# A nanobody against a membrane-bound proton-translocating pyrophosphatase

The target is a membrane-bound proton-translocating pyrophosphatase from Oceanicaulis, possibly a single domain of it.

Target sequence: MREFGEDETCPRNVDVPSIVVPVESHHYLYGYAFVTPRICLARGVSETRFIERLHFMVDVMVRSAHRHPFHMDDQGVIDREATREVLLSALGEVVDPAQIERLDLLGSDIRPMN

Starting nanobody, numbered sequentially along the chain: EVQLVESGGGLVQPGGSLRLSCTASGMTGRILFMGWYRQAPGNQRELAATINLFGVARYADSVKGRFTISRDKNTVYLQMNSLKPEDTAVYYCHLYPIVGDRLGPQYWGQGTQVTVSS

Predicted starting complex, target first:
Amino acid sequence: MREFGEDETCPRNVDVPSIVVPVESHHYLYGYAFVTPRICLARGVSETRFIERLHFMVDVMVRSAHRHPFHMDDQGVIDREATREVLLSALGEVVDPAQIERLDLLGSDIRPMN
Amino acid sequence: EVQLVESGGGLVQPGGSLRLSCTASGMTGRILFMGWYRQAPGNQRELAATINLFGVARYADSVKGRFTISRDKNTVYLQMNSLKPEDTAVYYCHLYPIVGDRLGPQYWGQGTQVTVSS
């Protein structure tokens, strides 16, 4: 069961195992987010061969998010644009960026430090 | 309209150097990846080098140690040293932007010929 329509927006995709990344609010560590990235593959990219690099992709996304933490607004909402930029930039360190059409963030569960 | 203009190609002897540059104009979003792909006659286009928003570079194994990619805003450079005949190809500037909350389309330059020949 997929959360997105396969025929329109993300027909060939890879769901990354949930990652735990820091979240800041007003320059302070607020807590951690559990996010599930979904990588939408470019046309002609083999899902099977792409998945062979999955552990490298998880590692680089987590490490990059620690260097460039996600930011949360006063409404408790993560800045999705900035978050995509961090994660996509990280993915390009280990895979050819031309293989990626889009990154979606499937759900986020934010756990405050307190 | 987004335009990519490459320059710096040419003919060079083995062991020589060339520096490619590519400038993007007409952009409305941030450029997430800039890079260079190359295509030799009879082959498919392949990645040579790419650089991300944070300045982290990735290279094809065949050019690692010899090529250096760098970026300055909307301009990307490829310094190619110790050139070999197998580096002969058309080099295409590549741009992968993000606009708003969506990934934009990939953009390709028109290509610049690099020929390494005795």

All structures and mutational effects described here are computed predictions, not measurements.

## Round 1: Q106→N

Q106→N is predicted to leave the stability of the complex about unchanged. The binder's Q106, in CDR3, only grazes target A98, and the shorter asparagine makes no lasting contact, so there seems little to lose. The starting sequence remains the working design.

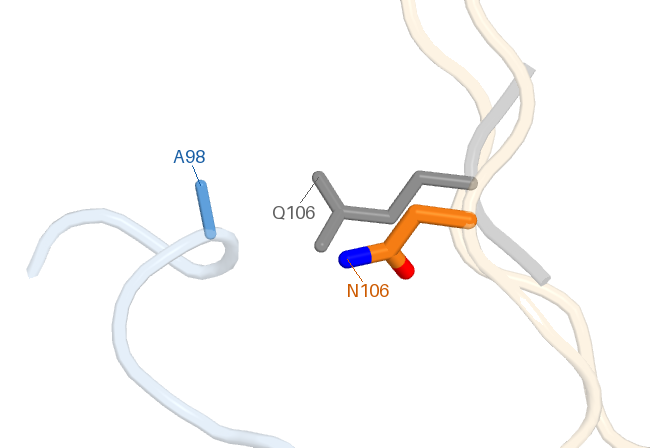
Q106→N beside target A98, with the old side chain gray, the new one orange and target residues blue. Throughout, dashed lines are the polar contacts of just the one model drawn; the text counts only contacts that most of the models share.

## Round 2: F33→D

The F33→D form is predicted to grip the target far less tightly. In CDR1, the phenylalanine rests against target L88, S89, G92 and P97; with aspartate, no reliable pose emerges. A small, charged side chain probably cannot cover this largely nonpolar patch and is costly to bury. F33 stays.

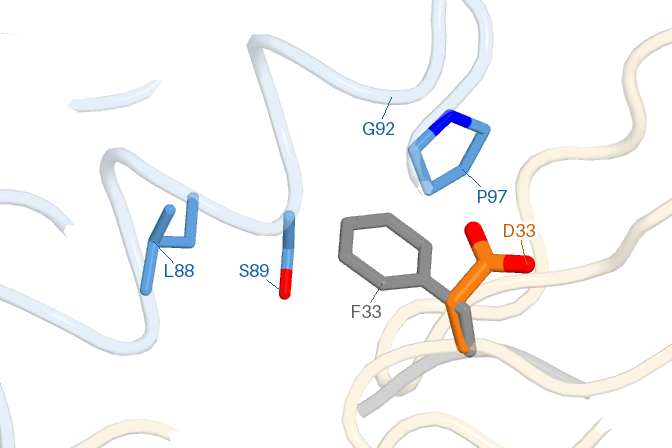
F33→D laid onto the earlier pose, with target L88, S89, G92 and P97.

## Round 3: I98→L

With I98→L, the binder is expected to bind more avidly. This CDR3 isoleucine lies against R84 and E85 of a target helix, and leucine keeps both while reaching L88. Branching one carbon farther from the backbone may suit the helix surface better.

Elsewhere, binder N52 gains a hydrogen bond to target E93, binder R58 bonds to the backbone of target G92, and binder D101 pairs with target R102. Some contacts with target D96 and P97 lapse. L98 joins the working design.

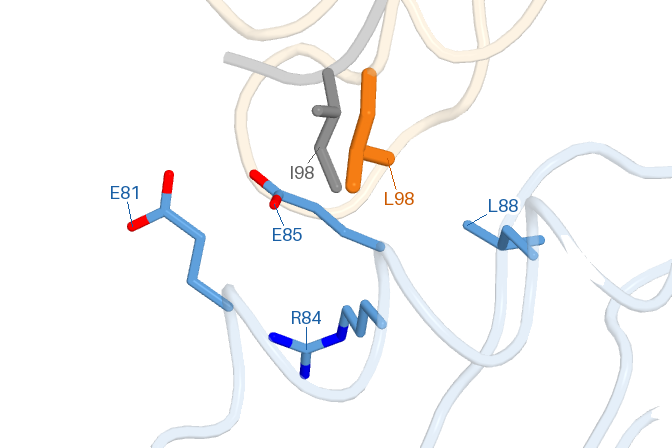
I98→L with target E81, R84, E85 and L88.

## Round 4: N52→R

N52→R strongly destabilizes the modelled complex. The CDR2 asparagine nestles against target S89, hydrogen-bonding to its backbone and to E93. Arginine might seem a good partner for that glutamate, but the variant has no dependable pose. The site probably needs a short polar group and lacks room for a long one. N52 stays.

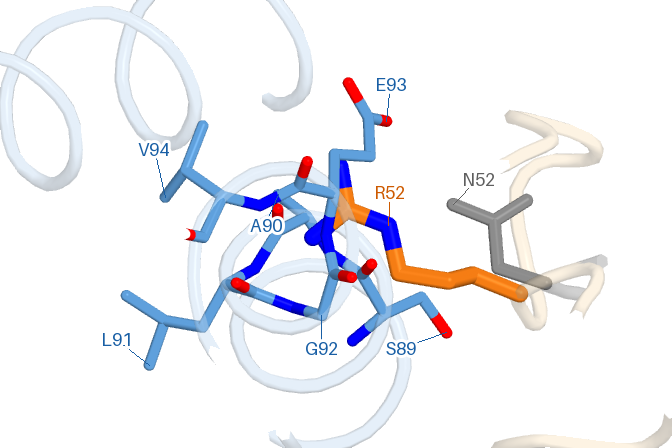
N52→R laid onto the earlier pose, with target residues S89 through V94.

## Round 5: R30→Y

The R30→Y form has a much weaker predicted grip. The CDR1 arginine lies along target E85 and forms a salt bridge with it, whereas tyrosine hardly reaches it. Binder Y37 regains contact with target D96, but the bridge from binder D101 to target R102 disappears. Leaving E85 without its polar partner is a likely cause, and R30 is retained.

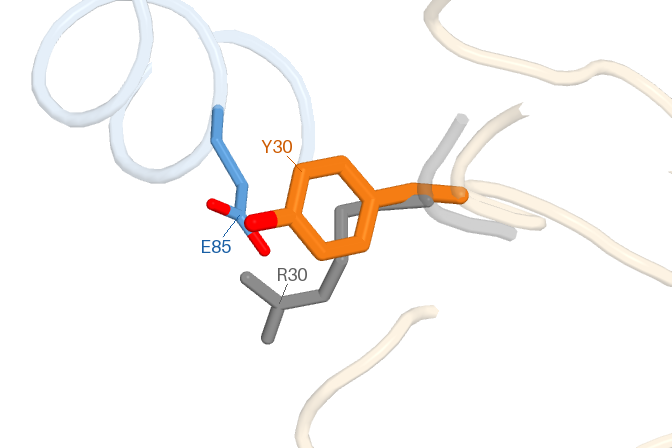
R30→Y beside target E85.

## Round 6: L53→T + R58→K

With L53→T + R58→K, the binder is expected to bind less avidly. Both positions are in CDR2. Threonine meets target E85 and hydrogen-bonds to S89, residues that leucine only brushed. Lysine keeps arginine's bond to the backbone of target G92 but no longer leans on E93. That loss may outweigh the new hydrogen bond, though the two effects cannot be separated. Neither mutation is kept.

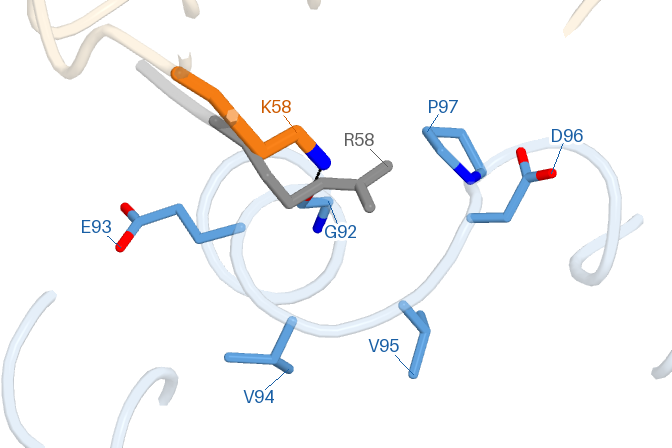
R58→K with target residues G92 through P97.

## Round 7: R58→F

R58→F is predicted to stabilize the complex. Binder position 58 gives up its hydrogen bond to target G92, and the ring spreads across E93, V94 and V95. Despite the glutamate, this stretch seems to reward nonpolar coverage more than positive charge.

Framework Y37 also recovers its contacts with target D96 and A98, while binder L98 slips from target R84 and L88 and binder D101 parts from target R102. F58 enters the working design.

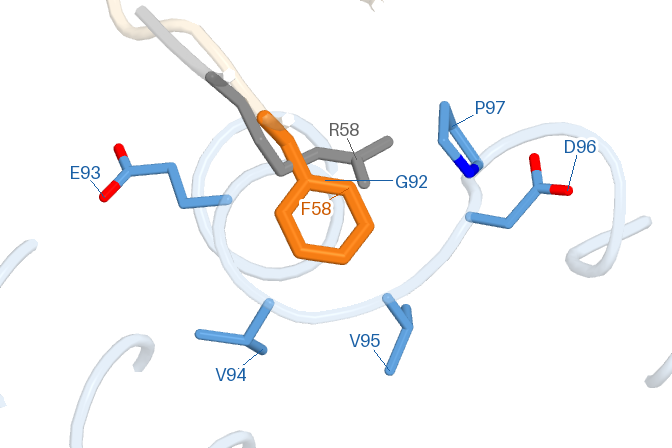
R58→F with target residues G92 through P97.

## Round 8: D101→Y

The D101→Y form grips less tightly in the prediction. The CDR3 aspartate now sits against target E81 and R84, forming a salt bridge with the arginine. Tyrosine touches only E81. Binder R102 picks up a bridge to target E8, but this apparently does not repay the lost charge pair. D101 stays.

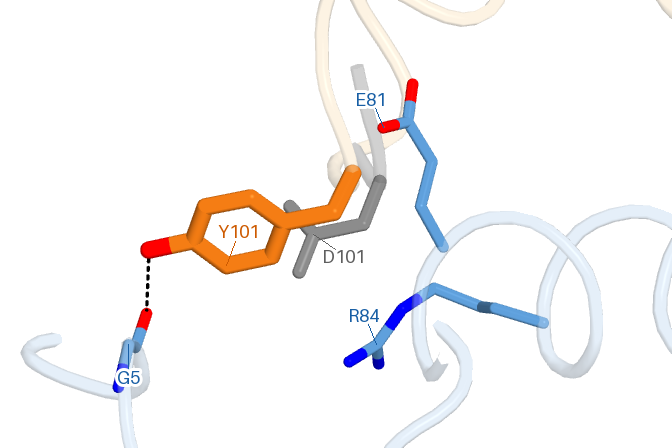
D101→Y with target G5, E81 and R84.

## Round 9: R30→E + Q106→L

With R30→E + Q106→L, predicted binding is far weaker. The binder's R30 was paired with target E85, and its Q106 had come to hydrogen-bond with the backbone of target A98. The variant finds no credible pose. Glutamate would face a like charge and leucine's side chain cannot hydrogen-bond, so either could contribute. Both are discarded.

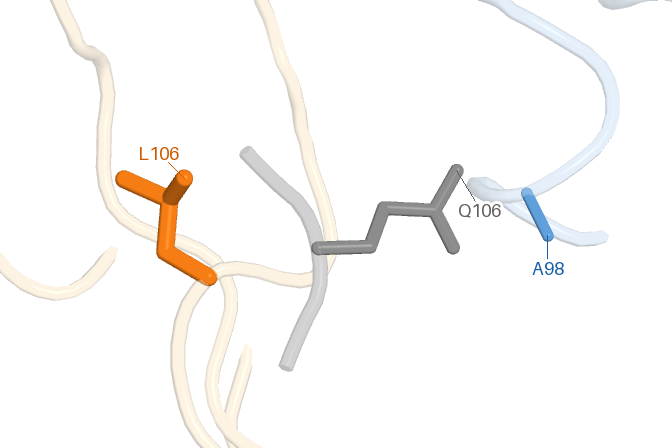
Q106→L beside target A98.

## Round 10: F54→L

F54→L is computed to destabilize the complex severely. The CDR2 ring spans target H68, V86 and S89, while leucine merely skims H68. Binder N52 also loses its bond to target E93, and binder D101 its bridge to target R84. Hydrophobicity alone seems insufficient here; the reach and flat face of the ring probably matter. F54 stays.

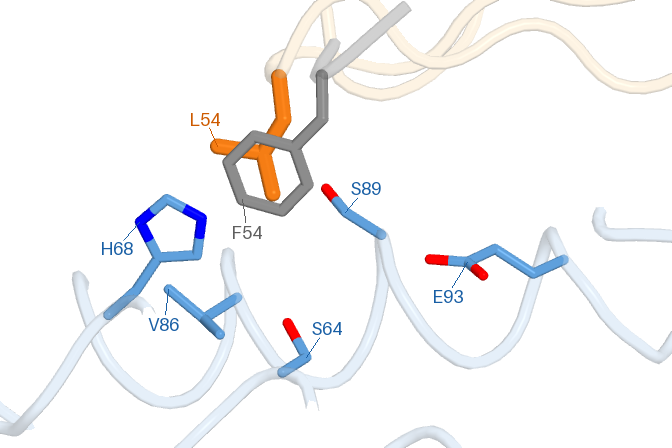
F54→L with target S64, H68, V86, S89 and E93.

## Round 11: D101→E

The D101→E form is predicted to grip about as tightly. The binder's longer acid still touches target E81, but its salt bridge moves from R84 to R80, one helical turn away. Together with the tyrosine result, this suggests that charge matters more than which arginine receives it. The working design keeps D101.

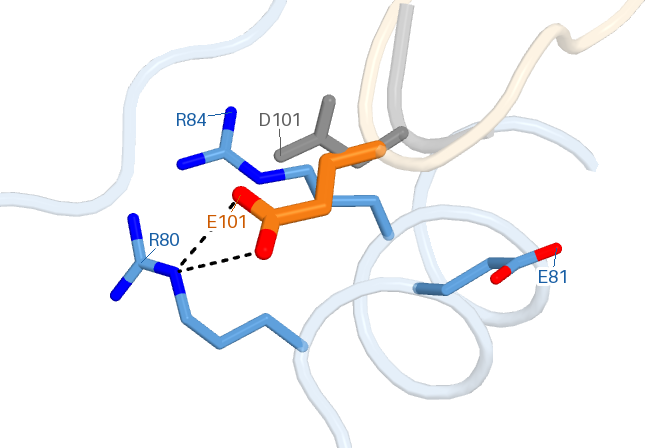
D101→E with target R80, E81 and R84.

## Round 12: T50→L

With T50→L, the binder is expected to bind much less avidly. Both side chains touch target P97 from CDR2, so that contact does not explain the drop. Nearby, however, binder Y37, L47 and F58 lose touch with target A98, D96 and V94, respectively. The bulkier leucine may wedge the surfaces apart. T50 stays.

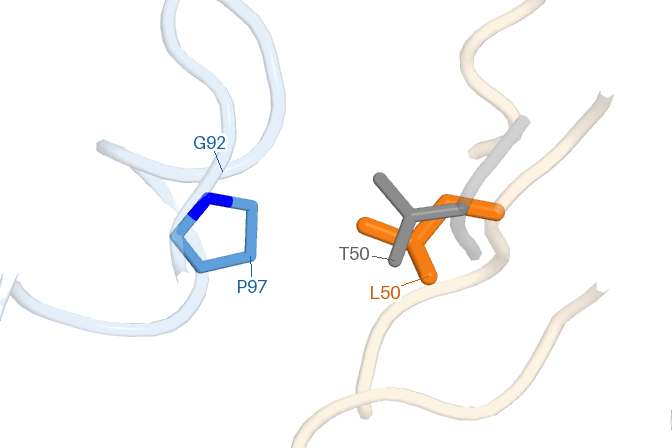
T50→L with target G92 and P97.

## Round 13: V56→Q + F58→Y

V56→Q + F58→Y greatly destabilizes the predicted complex. In CDR2, valine rested on target E93, whereas glutamine only grazes R67. Tyrosine contacts target G92 and E93, abandoning the valines that phenylalanine covered, and binder N52 loses its bond to E93. Added polarity may disturb this nonpolar packing, but neither mutation is isolated. Both are dropped.

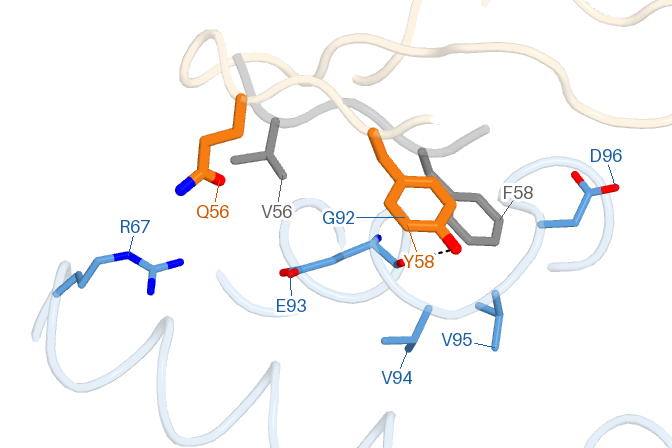
V56→Q + F58→Y with target R67 and residues G92 through D96.

## Round 14: Y96→R + Q106→N

The Y96→R + Q106→N form has a tighter predicted grip. In CDR3, Y96 leaned on target P97 and hydrogen-bonded to the backbone of I100. Arginine bonds to the backbone of both, a role that suits its several donor groups. N106 preserves glutamine's contacts with target A98. Binder L98 now also meets target E81 and R84, and binder D101 shifts its bridge to target R80.

Q106→N alone made little difference in round 1, which hints at the arginine, but that was a different background and the gain belongs to the pair. Both join the working design.

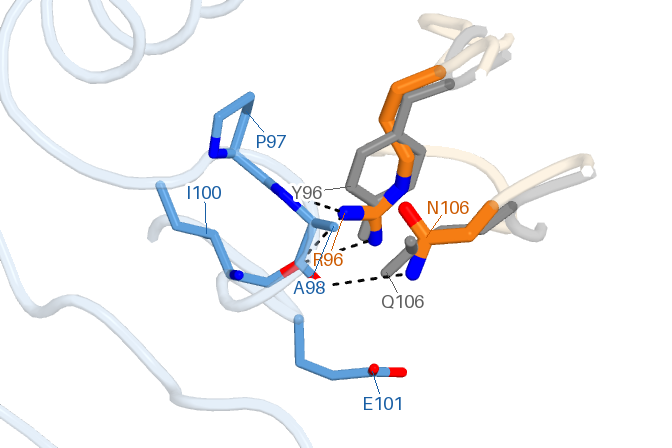
Y96→R + Q106→N with target P97, A98, I100 and E101.

## Round 15: R30→T + R102→F

With R30→T + R102→F, the binder is expected to bind much as before. Threonine replaces the salt bridge to target E85 with a hydrogen bond, so a well-placed neutral donor may suffice. In CDR3, phenylalanine makes no persistent contact, removing both an attraction to target E8 and a repulsion from the target's own R102. These effects may cancel. The working design is unchanged.

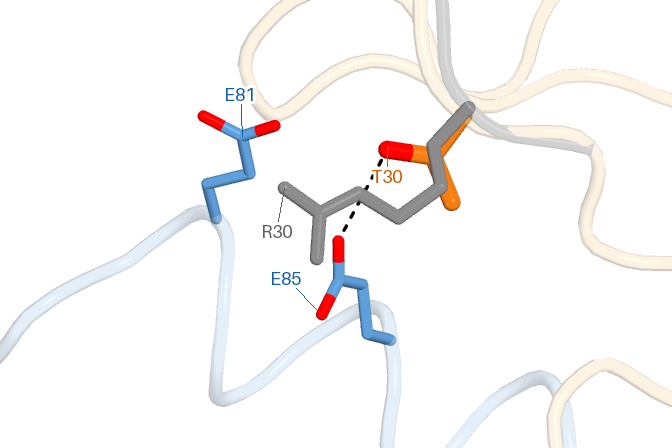
R30→T with target E81 and E85.

## Round 16: D101→N

D101→N is predicted to destabilize the complex sharply. Asparagine nearly matches the binder's aspartate in shape, but loses the salt bridge to target R80 and touches E81 instead. Binder L98 also withdraws from target E81 and R84. So similar a replacement points to the negative charge as what secures this part of CDR3. D101 stays.

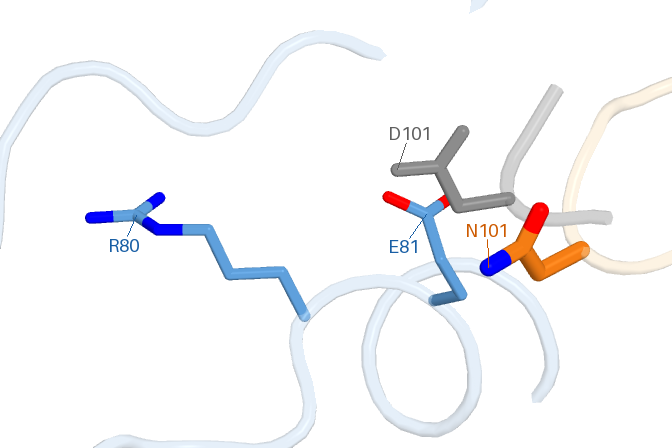
D101→N with target R80 and E81.

## Round 17: L53→I + D101→N

The L53→I + D101→N form is predicted to grip far less tightly. Isoleucine keeps the contacts that binder L53 now makes with target E85 and S89. N101 manages a backbone hydrogen bond with target R84, but the bridge to R80 is again missing. D101→N alone caused a large loss, so isoleucine need not be at fault, though it offers no rescue. Neither is kept.

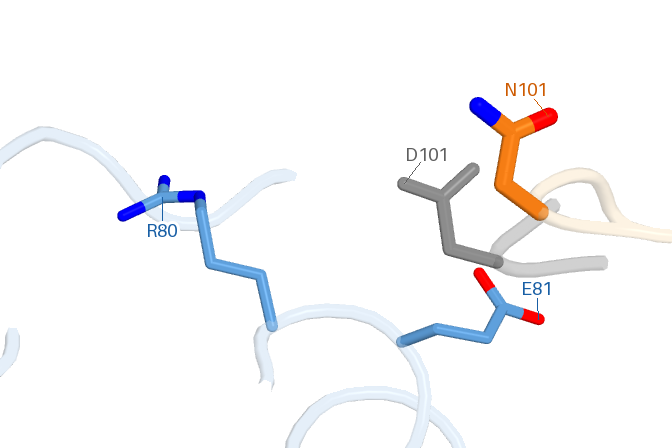
D101→N, from the double mutant, with target R80 and E81.

## Round 18: L32→Y

With L32→Y, expected binding is far weaker. The CDR1 leucine fits against target E85 and L88, and the tyrosine variant yields no trustworthy pose. A long, rigid ring is probably too much for this space beside the helix. L32 stays.

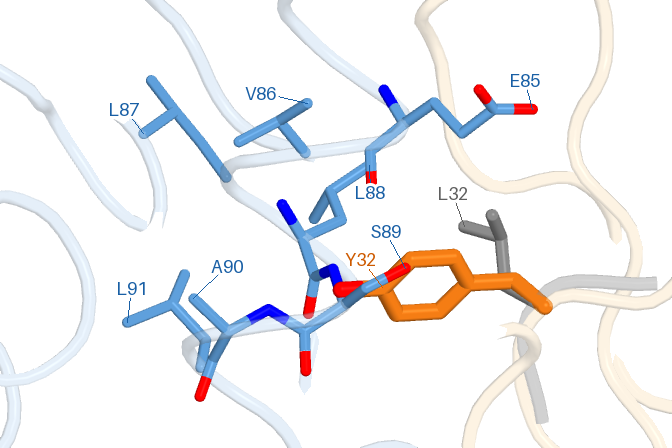
L32→Y laid onto the earlier pose, with target residues E85 through L91.

## Round 19: R102→W + N106→I

R102→W + N106→I heavily destabilizes the modelled complex. Tryptophan trades the binder's salt bridge to target E8 for contact with target T9 and R102. Isoleucine loses asparagine's hydrogen bond and contact with target A98, while binder F33 comes away from target L88. Round 15 tolerated an aromatic at binder position 102, so tryptophan's greater bulk or the lost bond may be responsible. Both mutations are discarded.

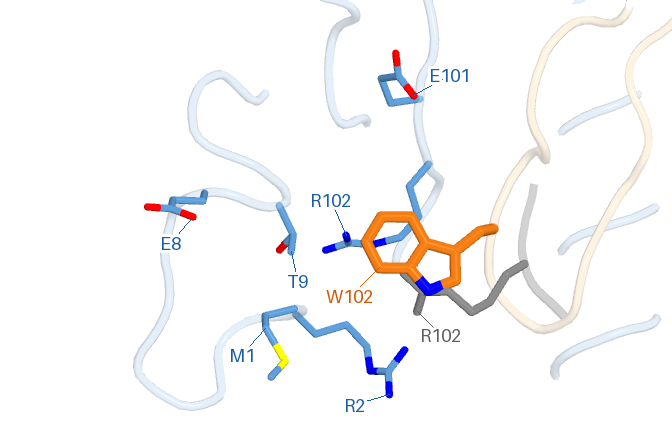
R102→W with target M1, R2, E8, T9, E101 and R102.

## The resulting design

The best design carries R58→F + Y96→R + I98→L + Q106→N. It is predicted to bind far better than the starting nanobody, with a confidently modelled interface.

Final sequence: EVQLVESGGGLVQPGGSLRLSCTASGMTGRILFMGWYRQAPGNQRELAATINLFGVAFYADSVKGRFTISRDKNTVYLQMNSLKPEDTAVYYCHLRPLVGDRLGPNYWGQGTQVTVSS

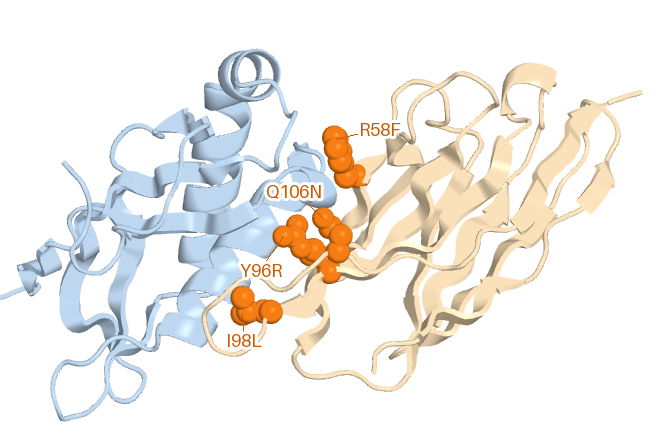
The final complex, with the target pale blue, the binder pale orange and the changed side chains as orange spheres.

## What this target wants from a binder

The predictions favor close nonpolar coverage of the target from E85 to P97. Phenylalanine suits three binder positions: 33 over target L88, G92 and P97, 54 against H68 and V86, and 58 across V94 and V95. Leucine suits binder positions 32 and 98, both beside target E85.

Around this packing, the models prefer specific polar partners. Binder position 101 needs an acid for target R80 or R84, position 30 a salt bridge or hydrogen bond to target E85, and position 52 a compact asparagine for target S89 and E93. Binder R96 and N106, favored as a pair, engage the target backbone at P97, A98 and I100.

The changes predicted to do most harm are added bulk at binder positions 32, 50 and 52, replacement of the rings at 33 and 54, loss of charge at 101, and a side chain at 30 that leaves target E85 unpartnered.